A Nanobody Against a Bacterial Pyrophosphatase, Mutation by Mutation

The target is the dTTP/UTP pyrophosphatase from Turicibacter, and the sequence shown may be one domain of it: MGIILASQSPRRKELLELAGIEHRVVVSAVDEVMDADLDVAGQVQDLAIQKACAVADLFESETVIGADTIVVCDGKILGKPKNEEDAFNTLKNLSGRKHQVMTGVSIINKEKELLTSFVNITDVEFYYVTDEWILNYIKSGEPMDKAGSYGIQGKGFELVKSISGDYYSVMGLPIAQLKRTLTHLNLI

The starting binder is a nanobody, with residues numbered sequentially along the chain: EVQLLESGGGLVQPGGSLRLSCAASGRSFSTFNMAWFRQAPGKERELVSEINQFGYTNYADSVKGRFTISRDNSKNTLYLQMNSLKPEDTAVYYCNAITIYRKKLNKYWGQGTLVTVSS

Folding the sequences together gives this model.
Amino acid sequence: MGIILASQSPRRKELLELAGIEHRVVVSAVDEVMDADLDVAGQVQDLAIQKACAVADLFESETVIGADTIVVCDGKILGKPKNEEDAFNTLKNLSGRKHQVMTGVSIINKEKELLTSFVNITDVEFYYVTDEWILNYIKSGEPMDKAGSYGIQGKGFELVKSISGDYYSVMGLPIAQLKRTLTHLNLI
Amino acid sequence: EVQLLESGGGLVQPGGSLRLSCAASGRSFSTFNMAWFRQAPGKERELVSEINQFGYTNYADSVKGRFTISRDNSKNTLYLQMNSLKPEDTAVYYCNAITIYRKKLNKYWGQGTLVTVSS
Repeated sequence: MGIILASQSPRRKELLELAGIEHRVVVSAVDEVMDADLDVAGQVQDLAIQKACAVADLFESETVIGADTIVVCDGKILGKPKNEEDAFNTLKNLSGRKHQVMTGVSIINKEKELLTSFVNITDVEFYYVTDEWILNYIKSGEPMDKAGSYGIQGKGFELVKSISGDYYSVMGLPIAQLKRTLTHLNLI
Repeated sequence: EVQLLESGGGLVQPGGSLRLSCAASGRSFSTFNMAWFRQAPGKERELVSEINQFGYTNYADSVKGRFTISRDNSKNTLYLQMNSLKPEDTAVYYCNAITIYRKKLNKYWGQGTLVTVSS
């Protein structure tokens, strides 16, 4: 049976390709439900499960990978920017500071009655950046579809002073842990 | 159909240890994704540690090196060994299980066990 990535993220698709994992992309339009009783790590795990399950309901014999990535600073989730002003304010707030990137991953195959999930938490520290740099970065368009208004791989590389954890998880998918898990499950 | 029952909570001094247990009844939990959450008064439930059906574990940064999650599938029991306890570990600890059964997602919570760390 095949593997489905339940995500539209080009970076997650690229990471699966890097790992040599054949897959196809299918997403569901099911509204996500946040569980306000859970902390942010619990919420990202739950959302990854919801995304995988919504697709697995349609493809019960296939292995479905769901994922969700959030950026957390001072206990607050930093989502995708609503507009360029929001992106600017977010990047200015992160400048010269530490934050966390959390990626939840879920693997579901309903026919096999298989569910496995995990959360990767990676610490990221930014260099200080000027307002001019931020404005130019926003002009590139790169921040506009990314949690925390940045991407570590693209032009956002200039922001990153250090990371402690999994670089690929900051990109959107902890691909090494995911590949090891799929291998142990005999799904690849 | 599945019930989770936590035990092992209690009062302990800072630096002490406790071992929590979560017994599952109703079915084998060998395919379950198991976790410990905790909730201090006025706070959200915090994910403390998790262990999947294959034994892979994760820990919150606040407990790494001090807490150890484990499972014994033959006894349908999840454990949390808590060492070097601190006052900030005071909370109700909840056992959580998530699984696919008969092609449906099933989520289970225990009722919780109180851990109090104070001198």

Everything said here about structure and binding was inferred by computation, and none of it was observed in an experiment.

The first round paired two neighbouring mutations in the binder's CDR3 loop, p.Ile100Tyr + p.Tyr101Asp. Ile100 had packed against the target's Ile108, Lys110, Glu113 and Leu115, a largely greasy patch with charged edges. Tyr101 had made only light contact with the target's Glu113. What the p.Ile100Tyr + p.Tyr101Asp variant was predicted to do to binding, relative to the running best, was reduce it. The starting design therefore stayed in place. The model could not settle on a reliable position for either new side chain, so there are no new contacts to read. One possible reason is that Asp101 put a negative charge near the target's Glu113, but the two mutations came together and the blame cannot be divided.

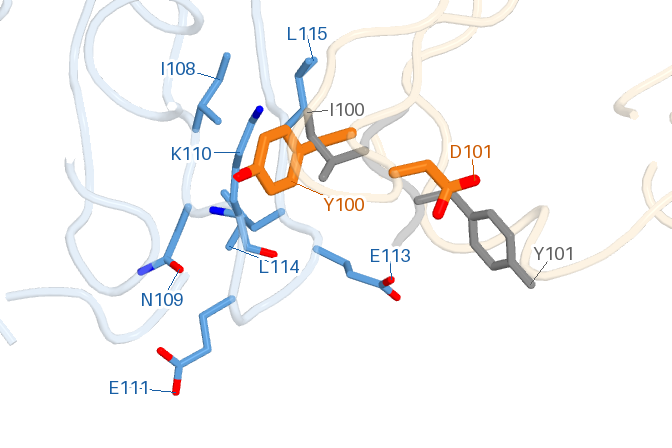
p.Ile100Tyr + p.Tyr101Asp laid onto the earlier design's pose, with the old side chains in gray, the new ones in orange and the target's Ile108, Asn109, Lys110, Glu111, Glu113, Leu114 and Leu115 in blue. Each close-up shows one of several predicted models, with close polar atoms joined by dashes; the text follows the consensus of the predictions, so the two can differ.

The second round combined p.Glu50Tyr in CDR2 with p.Ile100Asp in CDR3. Glu50's side chain had hydrogen-bonded to the target's Gln45 and to the backbone of its Val119, while Ile100 had held the same four-residue patch as before. After p.Glu50Tyr + p.Ile100Asp, the binder was predicted to bind more loosely, and neither mutation was kept. Again the modelled placement of the new residues was too uncertain to interpret. Asp is charged and short where Ile is greasy, so it was probably a poor match for the target's Ile108 and Leu115. Losing Glu50 may have mattered as well, and this round cannot separate the two.

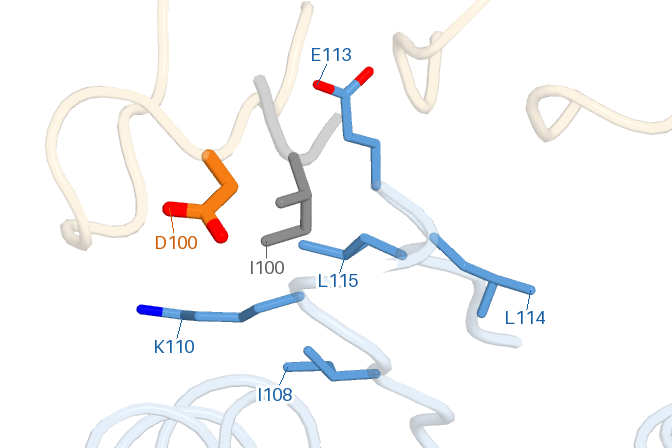
p.Ile100Asp, shown with the target's Ile108, Lys110, Glu113, Leu114 and Leu115.

The third round made a single mutation, p.Lys103Trp, further along CDR3. Lys103 had formed a salt bridge with the target's Glu60. It had also packed on the target's Lys110 and hydrogen-bonded to it through its own backbone. Carrying p.Lys103Trp, the binder was expected to attach to the target less firmly, so Lys103 was retained. No dependable pose emerged for Trp103. An uncharged Trp cannot form a salt bridge with Glu60, which probably accounts for at least part of the loss.

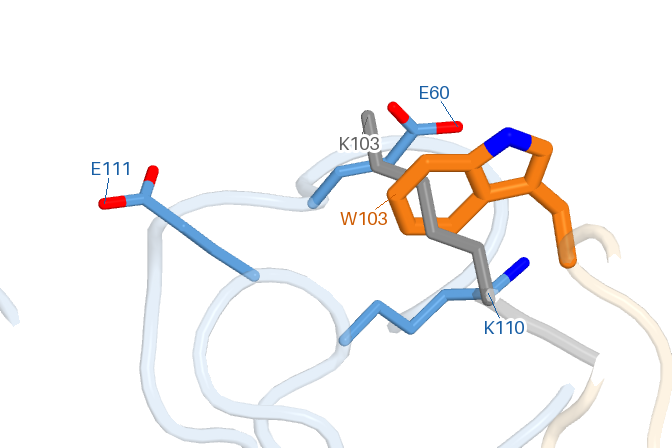
p.Lys103Trp, shown with the target's Glu60, Lys110 and Glu111.

The fourth round tested p.Ile100Glu + p.Arg102Ile, both in CDR3. Ile100 still packed on the target's Ile108, Lys110, Glu113 and Leu115. Arg102 reached the target's Glu113 through a hydrogen bond from its own backbone, not from its charged side chain. Versus the running best, the p.Ile100Glu + p.Arg102Ile variant was probably the weaker binder, and it was set aside. The model was unsure where both new residues would sit. A likely contributor is Glu100, which would carry a negative charge into a patch that includes the target's own Glu113, although the share due to p.Arg102Ile is unknown.

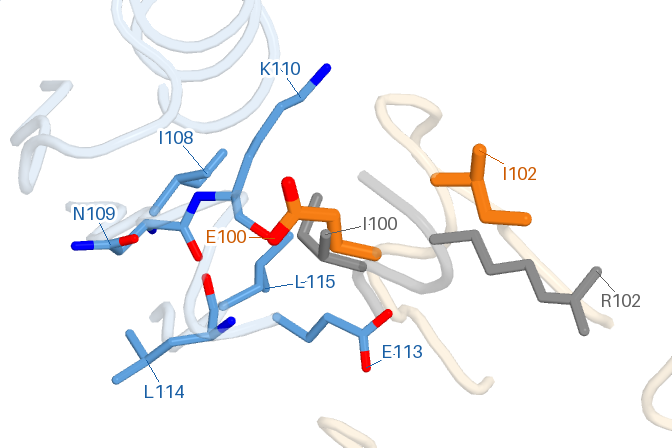
p.Ile100Glu + p.Arg102Ile laid onto the earlier design's pose, with the target's Ile108, Asn109, Lys110, Glu113, Leu114 and Leu115.

The fifth round turned to the start of CDR3 with p.Ile98Thr. Ile98 had rested against a single target residue, Leu115, which lies on a strand. Against the running best, the p.Ile98Thr variant was predicted to win on affinity, and Thr98 was carried forward. Thr98 kept the packing on Leu115. Elsewhere, the binder's framework residue Glu44 now packed on the target's Leu38. A slightly smaller side chain may simply fit better here, though the contacts alone do not prove it.

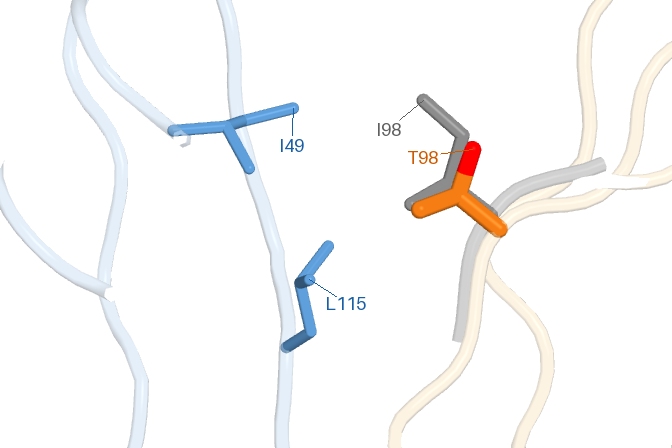
p.Ile98Thr, shown with the target's Ile49 and Leu115.

The sixth round, built on the Thr98 design, made the mutation p.Lys103Arg. Lys103 was packing on the target's Glu60 and Lys110, with its salt bridge to Glu60 and its backbone hydrogen bond to Lys110 intact. On paper this is a conservative swap, since both side chains are long and positively charged. What the p.Lys103Arg variant was predicted to do to binding, relative to the running best, was reduce it sharply. Lys103 stayed. The pose of Arg103 was not reliable enough to show what had gone wrong. Arg has a bulkier end than Lys, which may be harder to accommodate, but that is only a suggestion.

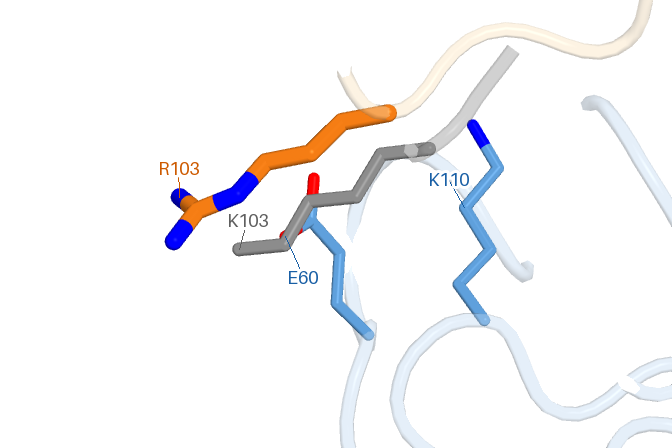
p.Lys103Arg, shown with the target's Glu60 and Lys110.

The seventh round moved one residue along, to p.Lys104Glu. Lys104 had no lasting contact with the target, so a reader might expect the position to be tolerant. After p.Lys104Glu, the binder was predicted to bind much more loosely, and the mutation was dropped. Glu104 had no well-defined modelled position, and there was no old contact whose loss could explain the result. One inference is electrostatic: the mutation reverses a charge on a loop that lies near the target's acidic Glu60 and Glu113.

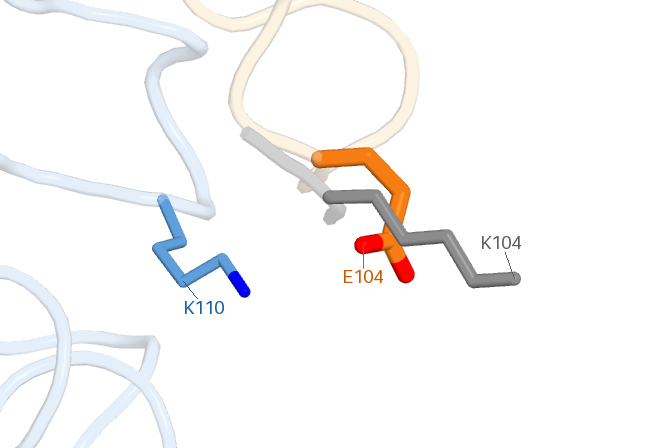
p.Lys104Glu, shown with the target's Lys110.

The eighth round went to CDR2 with p.Tyr56Arg. In the running best, Tyr56 packed on the target's Phe118 and Gln177 and hydrogen-bonded to Gln177. Carrying p.Tyr56Arg, the binder was expected to attach to the target far less firmly, so Tyr56 remained. The model offered no convincing placement for Arg56. The mutation exchanged an aromatic ring for a flexible, charged chain, which may be less suited to packing beside Phe118.

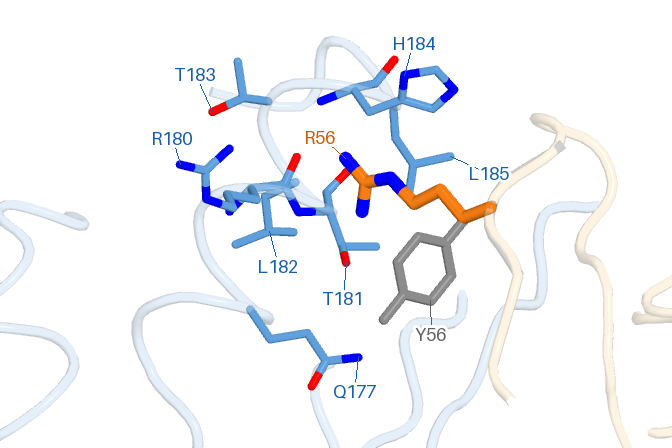
p.Tyr56Arg laid onto the earlier design's pose, with the target's Gln177, Arg180, Thr181, Leu182, Thr183, His184 and Leu185.

The ninth round mutated CDR1, with p.Asn33Gln. Asn33 had packed on the target's Leu115 and done little else. Versus the running best, the p.Asn33Gln variant was probably the stronger binder, and Gln33 joined Thr98 in the design. Gln33 kept the packing on Leu115 and added hydrogen bonds to the target's Thr116 and to the backbone of its Ser117. The binder's Gln53 also gained a hydrogen bond to the backbone of Leu115. Gln has the same amide group as Asn on a longer chain, and that extra reach probably helped it find these polar partners.

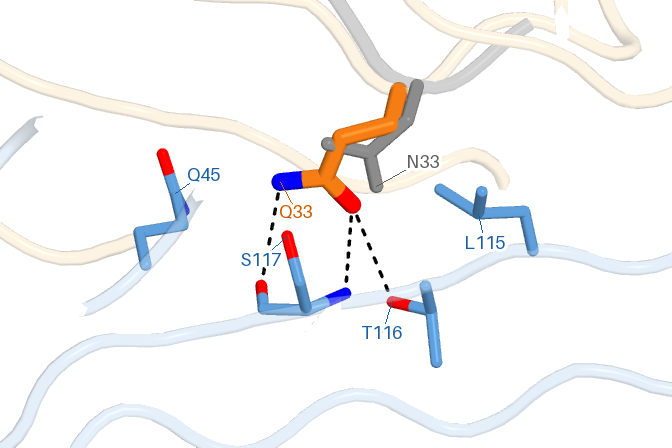
p.Asn33Gln, shown with the target's Gln45, Leu115, Thr116 and Ser117.

The tenth round returned to p.Lys103Arg, now in the design carrying Thr98 and Gln33. Lys103 had the same contacts with the target's Glu60 and Lys110 as before. Against the running best, the p.Lys103Arg variant was predicted to lose on affinity by a wide margin, and Lys103 was kept once more. This time the new residue could be placed. Arg103 reproduced the packing, the salt bridge and the backbone hydrogen bond. The one recorded loss was elsewhere, where the binder's Glu50 no longer hydrogen-bonded to the backbone of the target's Val119. That seems too little to explain so large a drop, so the cause remains open.

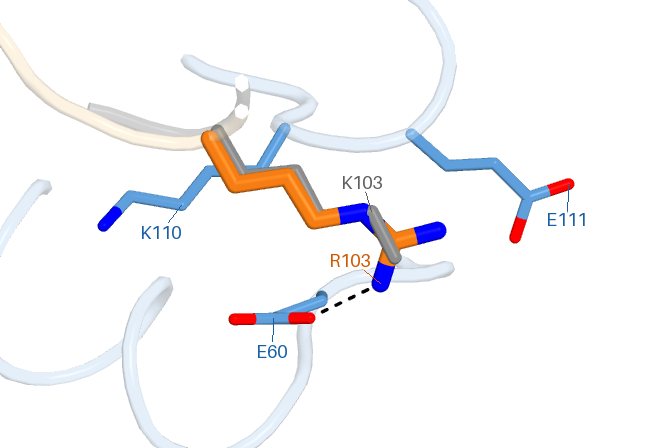
p.Lys103Arg, shown with the target's Glu60, Lys110 and Glu111.

The eleventh round revisited position 98 with p.Thr98Val. Thr98 was packing on the target's Leu115. What the p.Thr98Val variant was predicted to do to binding, relative to the running best, was essentially nothing, and Thr98 stayed. Val98 packed on Leu115 just as Thr98 had, although the binder's Asn58 lost its hydrogen bond to the backbone of the target's Val119. Thr and Val are close in size, which probably explains why they behaved alike at a position whose only partner is a greasy Leu.

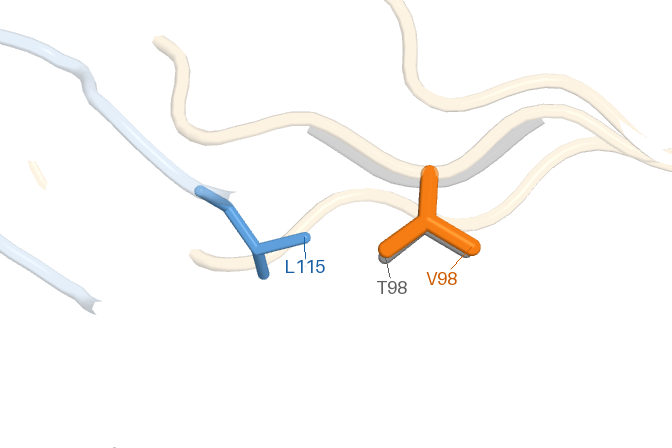
p.Thr98Val, shown with the target's Leu115.

The twelfth round changed the end of CDR2, with p.Asn58Ser. Asn58's side chain had hydrogen-bonded to the backbone of the target's Val119. After p.Asn58Ser, the binder was predicted to bind more tightly, and Ser58 was carried forward with Thr98 and Gln33. Yet Ser58 made no lasting contact with the target, and the binder's Glu50 also lost its hydrogen bond to the backbone of Val119. The contacts therefore point the opposite way from the prediction. They do suggest that these two hydrogen bonds were not essential, but they do not show where the gain came from.

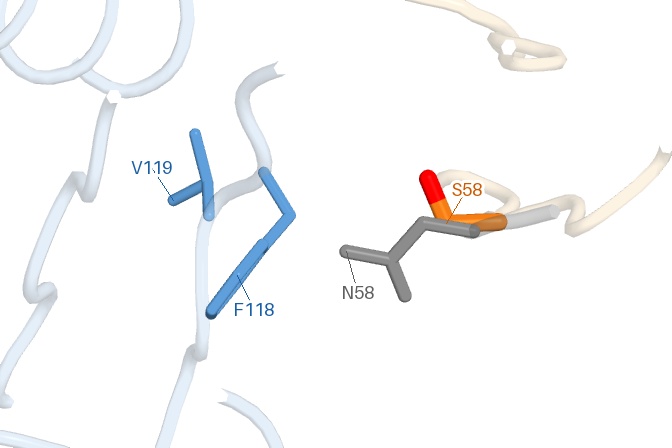
p.Asn58Ser, shown with the target's Phe118 and Val119.

The thirteenth round made the mutation p.Lys103Glu. Lys103 was still joined to the target's Glu60 by a salt bridge and to Lys110 by packing and a backbone hydrogen bond. Carrying p.Lys103Glu, the binder was expected to attach to the target far less firmly, and the running best did not change. Glu103 had no trustworthy pose. The likely reason is plain: the mutation replaces an attraction between opposite charges with a repulsion between two negative ones, Glu103 on the binder and Glu60 on the target.

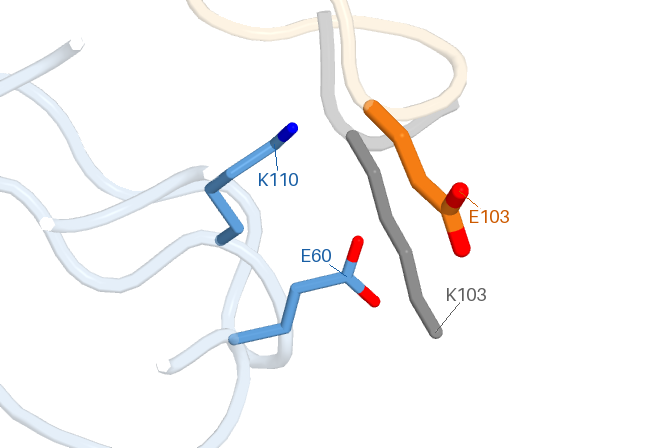
p.Lys103Glu, shown with the target's Glu60 and Lys110.

The fourteenth round tried p.Tyr56Leu in CDR2. In the current design, Tyr56 packed on the target's His184 and hydrogen-bonded to it. Versus the running best, the p.Tyr56Leu variant was probably an equally good binder, so Tyr56 was left in place. Leu56 lost the hydrogen bond but still packed on His184. It seems likely that a bulky, uncharged side chain is enough here, and that the hydrogen bond added little.

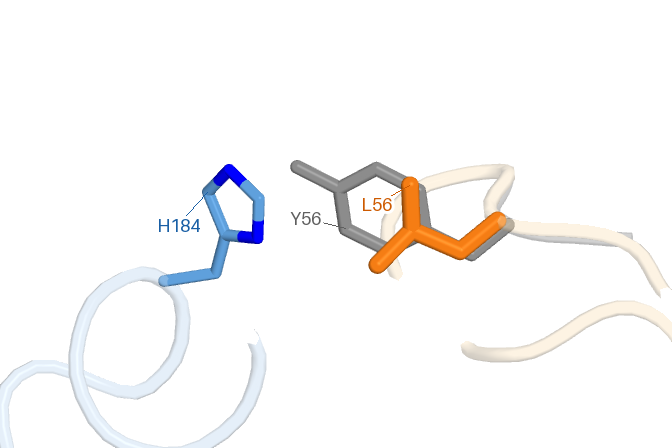
p.Tyr56Leu, shown with the target's His184.

The fifteenth round joined p.Tyr56Gly in CDR2 with p.Lys107Leu near the end of CDR3. Tyr56 had its packing and hydrogen bond with the target's His184, and Lys107 formed a salt bridge with the target's Asp46. Against the running best, the p.Tyr56Gly + p.Lys107Leu variant was predicted to lose on affinity, and neither mutation was adopted. Gly56 and Leu107 both lacked steady contact with the target. There were small compensations: the binder's Glu44 packed on the target's Asp37, Gln53 hydrogen-bonded to its Thr116, and Phe54 packed on its His184. The binder's Gln33, however, lost its bond to Thr116. Gly has no side chain to pack and Leu has no charge to pair with Asp46, so either loss could be responsible.

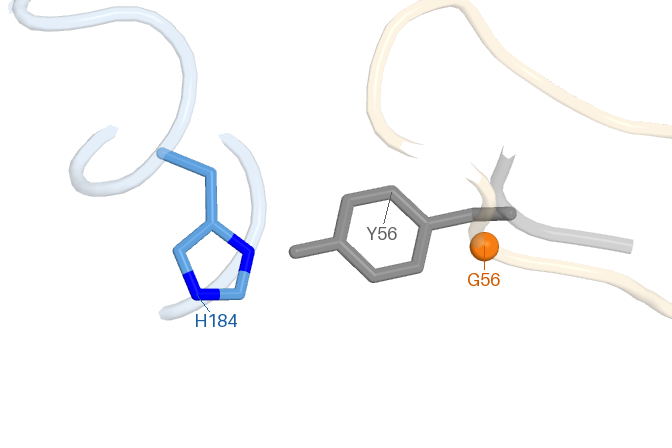
p.Tyr56Gly, shown with the target's His184.

The sixteenth round made the mutation p.Ile100Trp. Ile100 continued to pack on the target's Ile108, Lys110, Glu113 and Leu115. What the p.Ile100Trp variant was predicted to do to binding, relative to the running best, was reduce it sharply, and Ile100 was kept. The model had no firm placement for Trp100. Trp is greasy, so polarity is unlikely to be the main problem. It is much larger than Ile, and the space at this position may be too small for it.

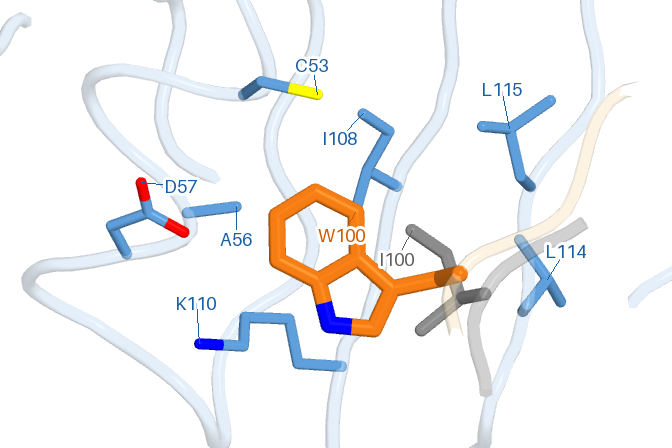
p.Ile100Trp, shown with the target's Cys53, Ala56, Asp57, Ile108, Lys110, Leu114 and Leu115.

The seventeenth round combined p.Phe54Asn in CDR2 with p.Thr99Gly in CDR3. Phe54 had packed on the target's Leu185, and Thr99 had no stable target contact. After p.Phe54Asn + p.Thr99Gly, the binder was predicted to bind more tightly, and both mutations were carried forward. Asn54 exchanged the greasy contact for a hydrogen bond to the backbone of the target's His184, while Gly99 lightly touched the target's Leu115. Around them, the binder's Gln33 moved its hydrogen bond from the target's Thr116 to its Ser117, and the binder's Arg45 packed on the target's Leu38. Two hydrogen bonds to the target were lost, from Leu47's backbone to Asp39 and from Gln53 to the backbone of Leu115. The new polar contact at Asn54 may have helped, but the pair was never split, so neither mutation can claim the gain.

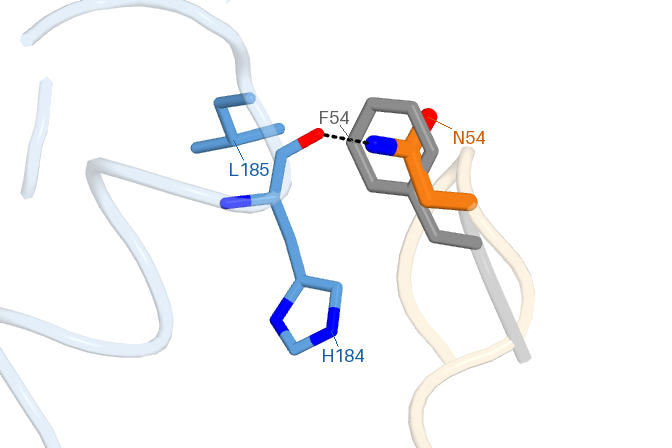
p.Phe54Asn, shown with the target's His184 and Leu185.

The eighteenth round made the mutation p.Ile100Thr. Ile100 was packing on the same four target residues. Carrying p.Ile100Thr, the binder was expected to attach to the target far less firmly, and Ile100 stayed. Thr100 packed only on the target's Lys110, and the backbone hydrogen bond from the binder's Arg102 to the target's Glu113 disappeared. New hydrogen bonds from the binder's Gln33 to Thr116 and from its Gln53 to the backbone of Leu115 did not make up the predicted difference. Thr is smaller and more polar than Ile, so it probably fills this greasy contact less well.

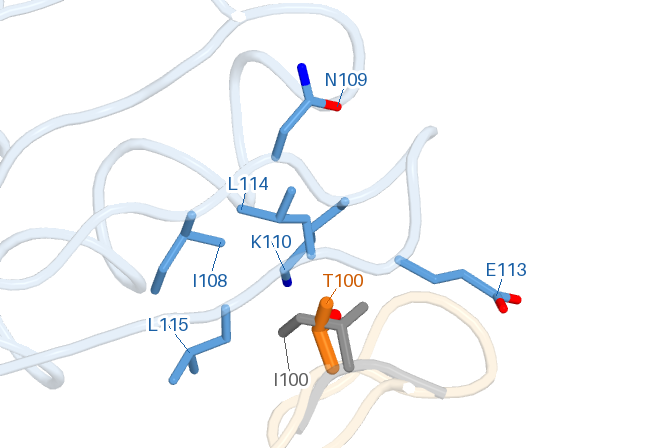
p.Ile100Thr, shown with the target's Ile108, Asn109, Lys110, Glu113, Leu114 and Leu115.

With the rounds complete, the overall best was the design from the seventeenth. It carries p.Asn33Gln, p.Phe54Asn, p.Asn58Ser, p.Ile98Thr and p.Thr99Gly, and it was predicted to bind far better than the starting design: EVQLLESGGGLVQPGGSLRLSCAASGRSFSTFQMAWFRQAPGKERELVSEINQNGYTSYADSVKGRFTISRDNSKNTLYLQMNSLKPEDTAVYYCNATGIYRKKLNKYWGQGTLVTVSS

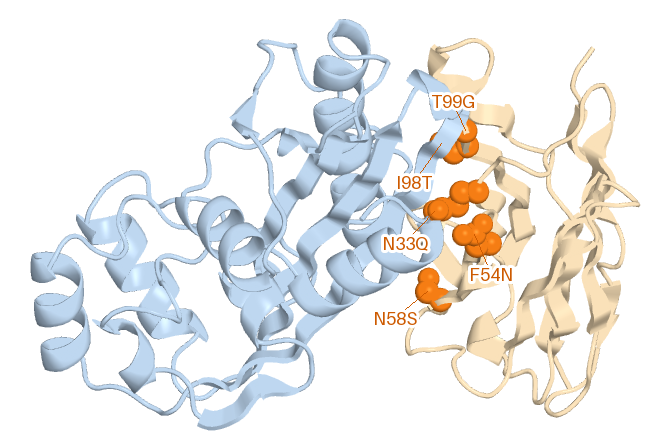
The whole final complex, with the target in pale blue, the binder in pale orange and the side chains that differ from the start as orange spheres.

What does this target want from a binder? The predictions favor a CDR3 anchored at two positions. At position 100 they favor Ile, packed against the target's Ile108, Lys110, Glu113 and Leu115. Trp and Thr each did much worse there on their own, and Tyr, Asp and Glu did worse in company with other mutations. At position 103 they favor Lys, paired with the target's Glu60. Trp and Glu cannot form that pairing, but Arg fared far worse twice, once with every contact of its own preserved, so positive charge alone is not enough. A negative charge at neighbouring position 104 is also best avoided, even though Lys104 touches nothing steadily.

Other positions are more forgiving. Position 98 suits a modest side chain against Leu115, with Thr and Val predicted equal and Thr better than Ile. Position 56 accepts Tyr or Leu but not Arg, while the harm from Gly is uncertain because Lys107 changed in the same round. For that reason, the salt bridge from Lys107 to the target's Asp46 is worth keeping, though its value was not isolated. At position 33, the predictions favor Gln, long enough to reach the polar groups around Thr116 and Ser117. Ser is favored at position 58 for reasons the contacts do not reveal. Asn54 and Gly99 are favored only as a pair. The broad lesson is to protect the greasy fit of Ile100 and the particular fit of Lys103, keep added negative charge away from the target's acidic Glu60 and Glu113, and look for gains in the polar contacts around them.